The surface covered by this nanobody, on a YkgJ family cysteine cluster protein, combined hydrophobic strand and helix residues with loops bearing tyrosines and acidic side chains. The binder reached it mainly through CDR3, with further contacts from CDR2 and the framework. All structures and binding outcomes here were computed from models, not measured.

Target sequence: MPFKCIQCGKCCKNTEMPLTMEDIRRITALGFKVDEFAIFNGYYWQLRNINGHCYFLNPKTNKCKIYPYRPIGCKIYPIIYIENIGVSVDSECPMAYTVTEKEIEEAAPILIRIIKEIEGEDEENN

Starting binder: EVQLLESGGGLVQPGGSLRLSCAASGFIISDNNVSWVRQAPGKGPEWVSGIRKRNGKTYYADSVQGRFTISRDNSKNTLYLQMNSLRAEDTAVYYCARPELKRIFSPREEGRFASRGQGTLVTVSS

Predicted starting complex, target first:
């Protein structure tokens, strides 16, 4: 069955979710300041955590303030990348069992492109 | 075989300066994102500064901005951290790190700075 996010908030706790330059531009256009929602983690730009959770997570409701506009990695989660294995499904998501093979196949080229951006081939990622 | 060897730590008075070095072998330092990370007694790791492989752009945590300068010498395959205007709160073991992407797009928070040296102790005390 197609994947269905229930907005449980688990993936927003202590997140290391990368941000692409397109993500940053889209979220900045909503009126948020880059230095509030993003941080350079020594390797790539990621969502900033406050008090152990993503800047955009409402900790009382587990709802994301920008859910329709969330980073591409958040849209694709729980489809992830694991070194030496490749594109996989993160079983820590309670709805991971609903992910279809077609969804994995569609996500894979997107994840690979983002990994290439993170590896420093993209000069726009400053 | 990848190795990172930090040196240059020591005891210094507040307001003083130290220069840390990190000799790298088994990889080319200019082909990698590399960082300085510190760990104060009883605390978790704190990213301090990084230099990006493609464009050499430098980044600093807010707590050290304006006081610390990261640099590299590609002919010696060595990363440096010039620390000026040192404060008691800068007391920590300092590591250089080559970040690793073991899991990406996952809430897993461990492993990004696992590839690091043994560290060099900096103590700032009057």
């Amino acid at each position: 069955m197609p994947f269905k996010c229930i907005q449980c908030g688990k993936c927003c706790k202590n997140t290391e979710m990368p941000l692409t330059m397109e993500d940053i531009r889209r979220i900045t256009a909503l009126g948020f300041k880059v230095d509030e929602f993003a941080i350079f983690n020594g390797y790539y730009w990621q969502l900033r955590n406050i008090n152990g959770h993503c800047y955009f997570l409402n900790p009382k409701t587990n709802k994301c303030k920008i859910y329709p506009y969330r980073p591409i990695g958040c849209k694709i989660y729980p489809i992830i990348y694991i070194e030496n294995i490749g594109v996989s499904v993160d079983s820590e998501c309670p709805m991971a069992y609903t992910v279809t093979e077609k969804e994995i196949e569609e996500a894979a080229p997107i994840l690979i492109r983002i990994i290439k951006e993170i590896e420093g081939e993209d000069e726009e990622n400053n | 075989e990848v190795q990172l060897l930090e040196s240059g730590g020591g005891l210094v008075q507040p307001g003083g300066s130290l220069r840390l070095s990190c000799a790298a072998s088994g990889f080319i330092i200019s082909d990698n994102n590399v960082s300085w990370v510190r760990q104060a007694p009883g605390k978790g790791p704190e990213w301090v500064s990084g230099i990006r492989k493609r464009n050499g752009k430098t980044y600093y945590a807010d707590s050290v901005q304006g006081r610390f300068t990261i640099s590299r010498d590609n002919s010696k395959n060595t990363l440096y951290l010039q620390m000026n205007s040192l404060r008691a709160e800068d007391t920590a073991v300092y590591y250089c790190a080559r970040p690793e992407l073991k899991r990406i797009f996952s809430p897993r928070e461990e492993g990004r700075f696992a590839s690091r040296g043994q560290g060099t102790l900096v103590t700032v005390s009057s």

Numbering runs sequentially along each chain, not by an antibody scheme. Each trial was built on, and compared with, the best design so far, called the reference.

Trial 1 made the replacements K102D/I104L in CDR3. Lys102 had shared a backbone hydrogen bond with target Glu83, while Ile104 had shared one with target Tyr81 and lain against its ring, Pro18 and Ile115. Taken together, the replacements appeared to favor binding in the model, and both were kept. The backbone bonds survived, and Leu104 contacted target Tyr44 and Ile115. Leucine may have fitted this hydrophobic patch better, but neither replacement was tested alone.

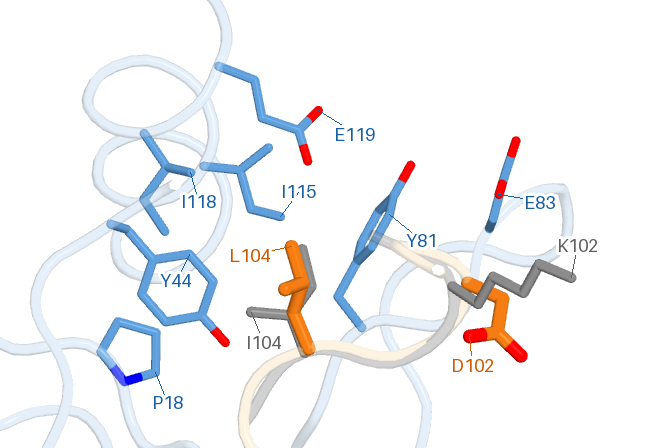
K102D/I104L near target Tyr44, Tyr81, Glu83 and Ile115, with old side chains in gray, new ones in orange and target residues in blue. These views use one predicted model apiece and draw its polar contacts as dashes; the description keeps to bonds found in a majority of the models.

Trial 2 made R54I in CDR2, where Arg54 had no consistent contact with the target. The variant's predicted interaction kept about the strength of the reference, which stayed unchanged. Ile54 only grazed target Gly120, probably burying too little hydrophobic surface to matter.

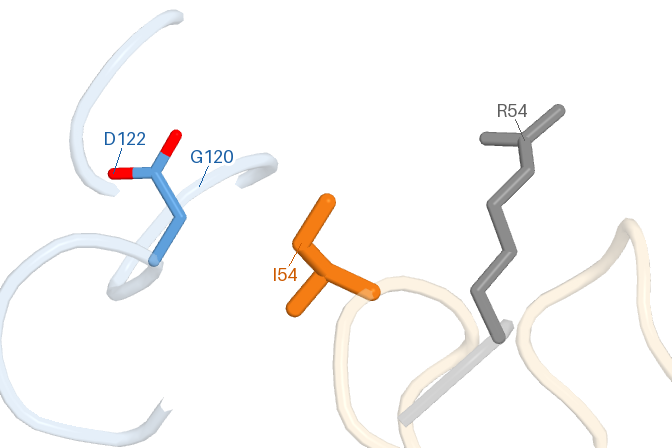
R54I near target Gly120 and Asp122, with the old binder superimposed on the new pose.

Trial 3 combined F105W/G111H in CDR3. Phe105 had nestled among target Met17, Pro18, Ile80, Tyr81, Leu111, Ile114 and Ile115, while Gly111 had just brushed target Glu16. Predicted binding was judged far worse than the reference's, and the pair was dropped. The variant could not be placed reliably on the target. Tryptophan may have been too bulky for the hydrophobic pocket, although losing a flexible glycine could also have disturbed the loop.

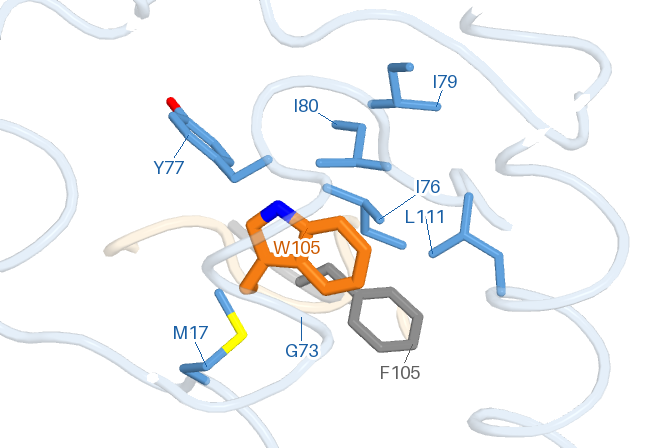
F105W with target Met17, Tyr77, Ile80 and Leu111.

Trial 4 introduced R112F in CDR3. Arg112 had lain against target Glu16 and Tyr44, forming a salt bridge with the first and a hydrogen bond with the second. With R112F, the binder was expected to bind more tightly, and it became the reference. Phe112 contacted target Glu16, Asn41 and Tyr43 and hydrogen-bonded to Glu16 through its backbone, while binder Tyr59 lost touch with target Phe40. Fitting a ring against these loops apparently outweighed the lost charge pair.

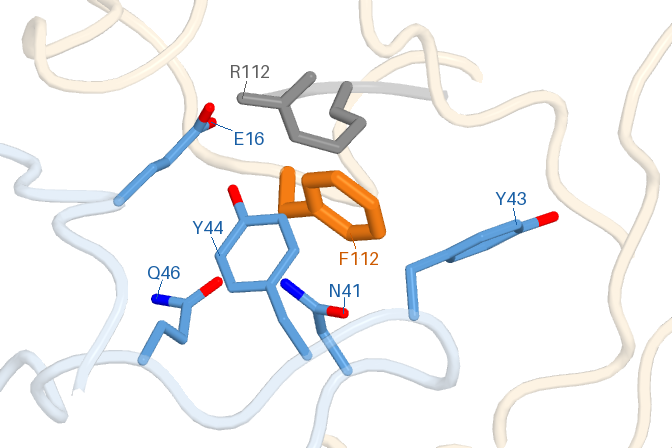
R112F with target Glu16, Asn41, Tyr43 and Tyr44.

Trial 5 made S35T/F105V. Ser35, in CDR1, had scarcely reached target Tyr43, whereas Phe105 had filled the hydrophobic pocket. With S35T/F105V, predicted affinity fell steeply, and neither replacement was kept. No dependable bound structure emerged. Valine was plausibly too short to span the pocket, but a contribution from Thr35 could not be excluded.

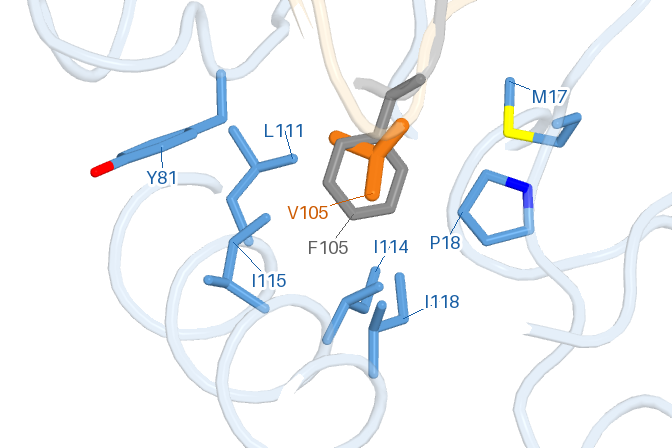
F105V with target Met17, Pro18, Tyr81, Leu111, Ile114 and Ile115.

Trial 6 tested F113S in CDR3, where Phe113 had rested against target Asn41. In this binder, F113S greatly reduced predicted binding and was discarded. The model left the variant's placement uncertain. The lost contact hardly explained so large an effect; the ring may also have supported the shape of CDR3.

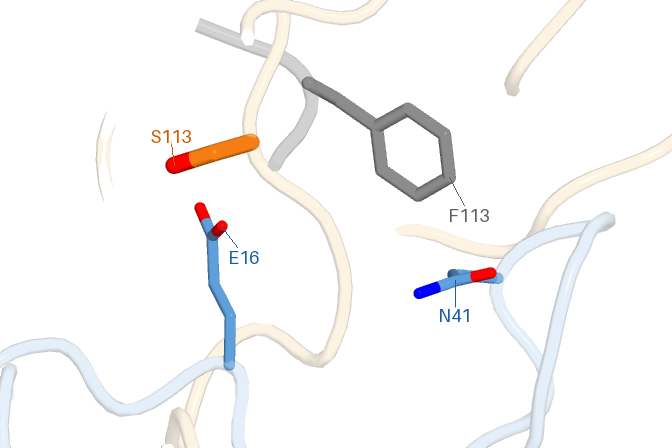
F113S near target Glu16 and Asn41, with the variant superimposed on the earlier design's pose.

Trial 7 made F105Y, adding a hydroxyl to the ring that had sat among target Met17, Ile80, Leu111 and their neighbors. Taken on its own, F105Y appeared to disfavor binding strongly in the model, so the reference stood. There was no trustworthy pose to inspect. A snug, nonpolar pocket would probably have offered the hydroxyl neither room nor a hydrogen-bonding partner.

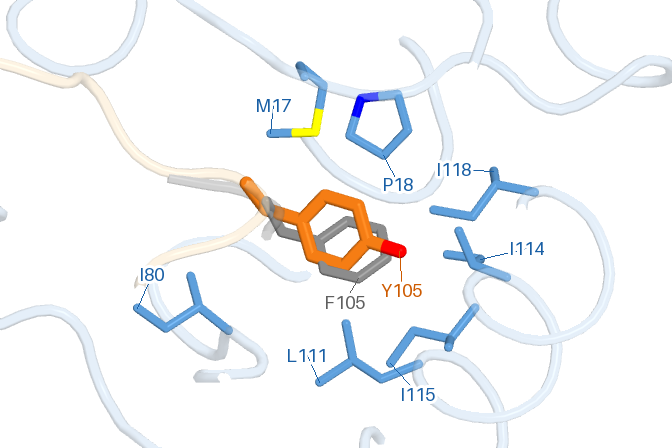
F105Y with target Met17, Pro18, Ile80, Leu111, Ile114 and Ile115.

Trial 8 made F105G, removing the side chain from the same pocket. The variant's predicted interaction lost much strength against the reference, and Phe105 stayed. Gly105 made only glancing contact with target Met17, Pro18, Tyr77 and Ile80, and binder Ser106 came away from Ile80. New contacts elsewhere, including binder Leu104 against target Pro18, evidently could not make up for the vacated pocket.

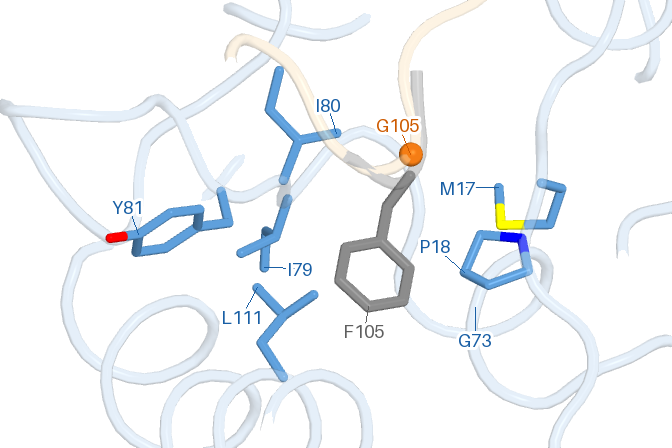
F105G with target Met17, Pro18, Ile80, Tyr81 and Leu111.

Trial 9 tested P107T in CDR3, where Pro107 had lain against target Cys11 and Tyr77. Compared with the reference, predicted binding was judged worse, and the replacement was dropped. Thr107 touched target Thr15 instead. Binder Ser106 gained hydrogen bonds to target Glu16 and Asp90, but binder Arg103 lost contact with target Ile82. Proline's rigid, nonpolar ring may have seated the loop better than the added polar bonds did.

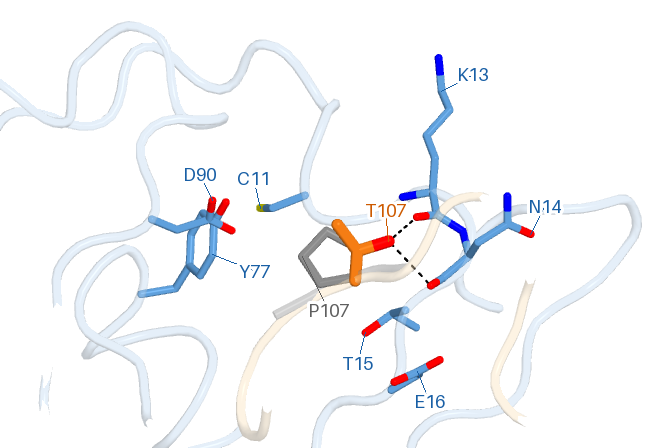
P107T with target Cys11, Thr15, Glu16, Tyr77 and Asp90.

Trial 10 introduced P99E near the start of CDR3, where Pro99 had leaned on target Tyr43. With P99E, the binder was expected to bind far less tightly, and proline was retained. The complex could not be modelled with confidence. Glutamate may have loosened the base of the loop while putting a charge where a nonpolar ring had met the tyrosine.

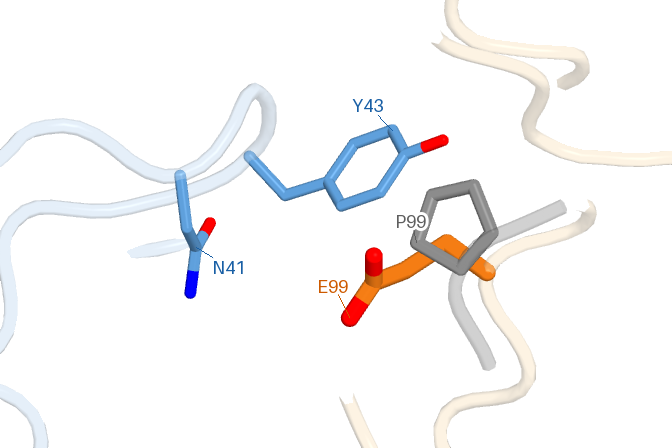
P99E with target Asn41 and Tyr43.

Trial 11 made K53R in CDR2, where Lys53 had lacked a steady partner on the target. With K53R, predicted affinity rose, and the variant became the reference. Arg53 formed a salt bridge with target Glu83. Since the charge was unchanged, arginine's longer reach and broader hydrogen-bonding group probably made the difference.

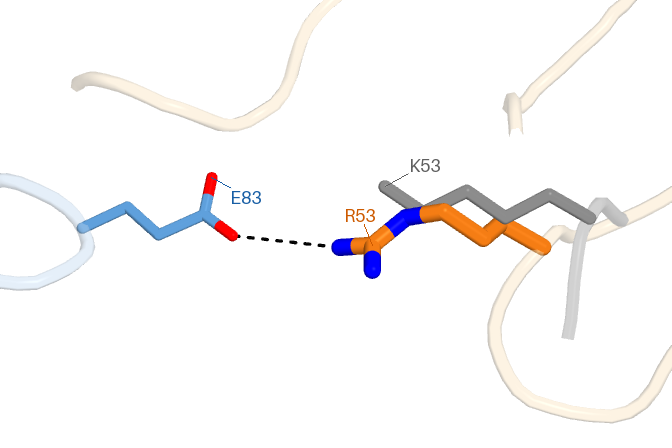
K53R with target Glu83.

Trial 12 tested R52L in CDR2. Arg52 had hydrogen-bonded to the backbone of target Gly42 and lain along target Tyr43. In this binder, R52L sharply reduced predicted binding and was not kept. Leu52 still touched Tyr43, but its side chain could not donate a hydrogen bond, suggesting that nonpolar contact alone was insufficient here.

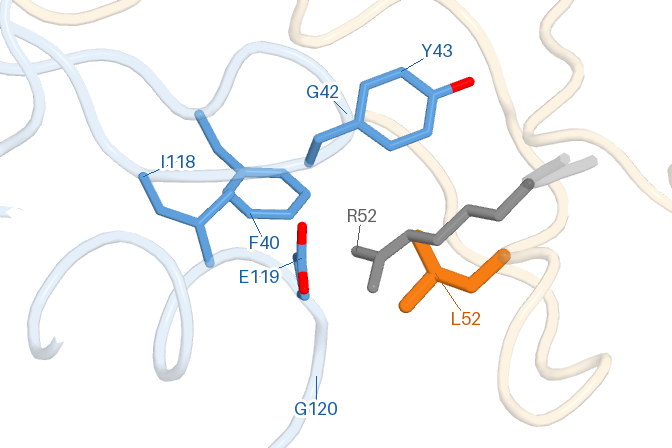
R52L with target Phe40, Gly42, Tyr43 and Ile118.

Trial 13 made E110G in CDR3, where Glu110 had made no lasting target contact. Taken on its own, E110G appeared to favor binding in the model, and it was carried forward. Gly110 only skimmed target Asn14; binder Glu109 lost its backbone hydrogen bond to that residue, and binder Tyr59 gained a bond to the backbone of target Asp122. These contacts did not clearly explain the gain. Greater loop freedom, or less negative charge near an acidic surface, may have helped.

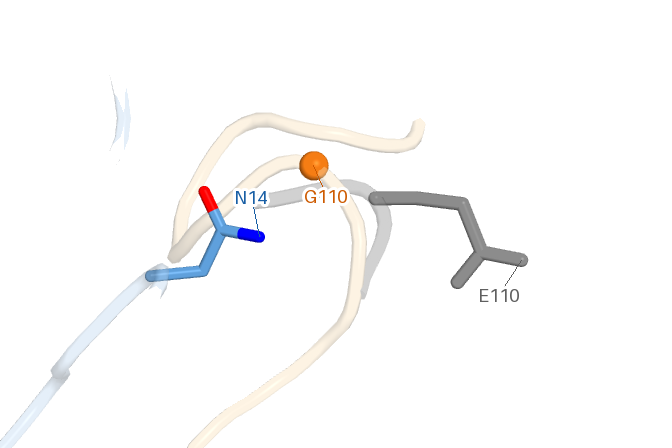
E110G with target Asn14.

Trial 14 combined R52S/P107N. Besides its contacts with target Gly42 and Tyr43, Arg52 had by then formed a salt bridge with target Asp122, and Pro107 still met target Cys11 and Tyr77. The variant's predicted interaction was far weaker than that of the reference, which was retained. No reliable binding mode was found. Other replacements at each position had already fared poorly, so either or both could have been responsible.

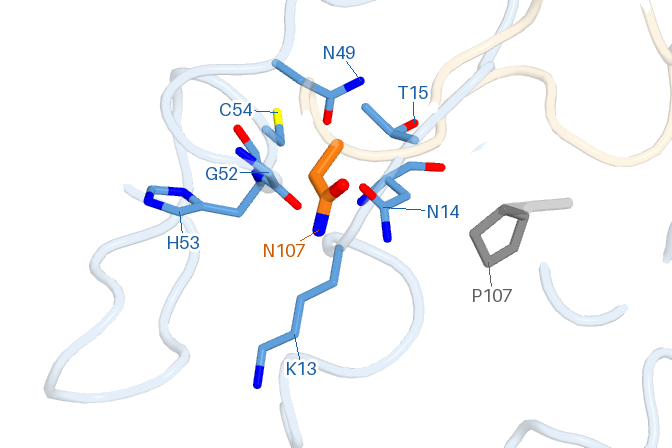
P107N near target Lys13, Asn14 and Thr15, with the variant superimposed on the earlier design's pose.

Trial 15 made R54K/Y59R in CDR2. In this reference, Arg54 had formed a salt bridge with target Glu119, while Tyr59 had bonded to the backbone of target Asp122 and touched target Asn126. Predicted binding was judged roughly equivalent, and the reference stayed. Neither new side chain held a steady contact, and binder Arg52 lost its bond to target Gly42. The lost interactions may have been worth little, or been offset by added positive charge near the target's acidic tail. The Gly42 bond alone was therefore unlikely to explain the preference for Arg52.

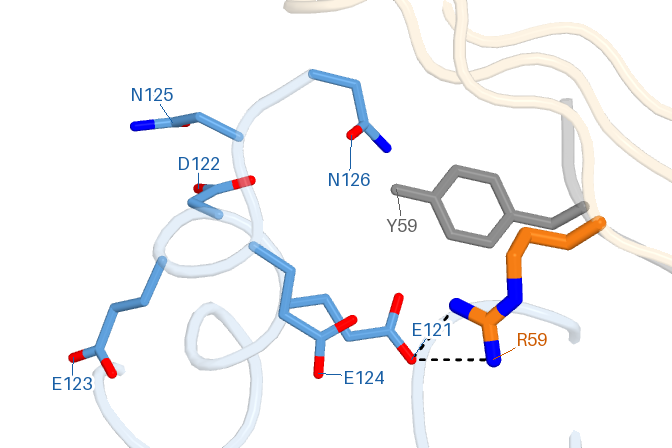
Y59R with target Glu121, Asp122, Glu123 and Asn126.

The best design overall came from trial 13. It carried K53R/K102D/I104L/E110G/R112F, had a confidently modelled interface, and was predicted to bind far better than the start.

Final binder: EVQLLESGGGLVQPGGSLRLSCAASGFIISDNNVSWVRQAPGKGPEWVSGIRRRNGKTYYADSVQGRFTISRDNSKNTLYLQMNSLRAEDTAVYYCARPELDRLFSPREGGFFASRGQGTLVTVSS

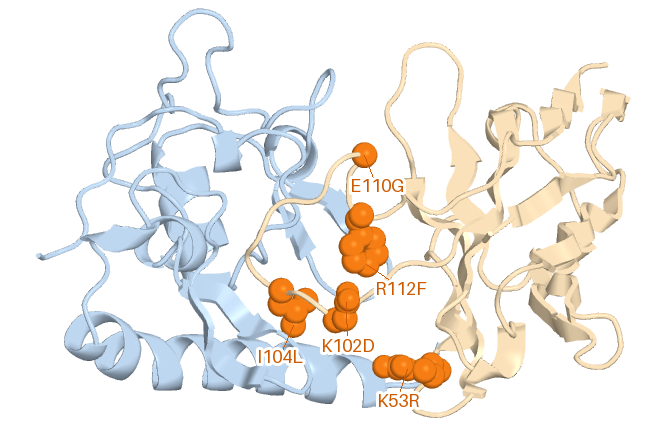
The whole final complex, with the target in pale blue, the binder in pale orange and side chains that differ from the start as orange spheres.

For this target, the predictions favored a binder anchored by Phe105 in the pocket lined by target Met17, Pro18, Ile80, Tyr81, Leu111, Ile114 and Ile115. Around it they favored rings in CDR3: Pro99 against target Tyr43, Pro107 against target Cys11 and Tyr77, and Phe112 and Phe113 over the target loop containing Asn41. Binder Asp102 and Leu104, favored as a pair, maintained backbone bonds to target Glu83 and Tyr81. In CDR2, arginine was preferred at positions 52 and 53, within reach of target Asp122 and Glu83, and in CDR3 glycine outranked glutamate at 110. Binder positions 54 and 59 tolerated the replacements tried, the latter only as part of a pair. The predictions argued against making binder residue 105 larger, smaller or more polar, exchanging Pro99, Pro107 or Phe113 for polar residues, and giving position 52 a shorter, uncharged side chain.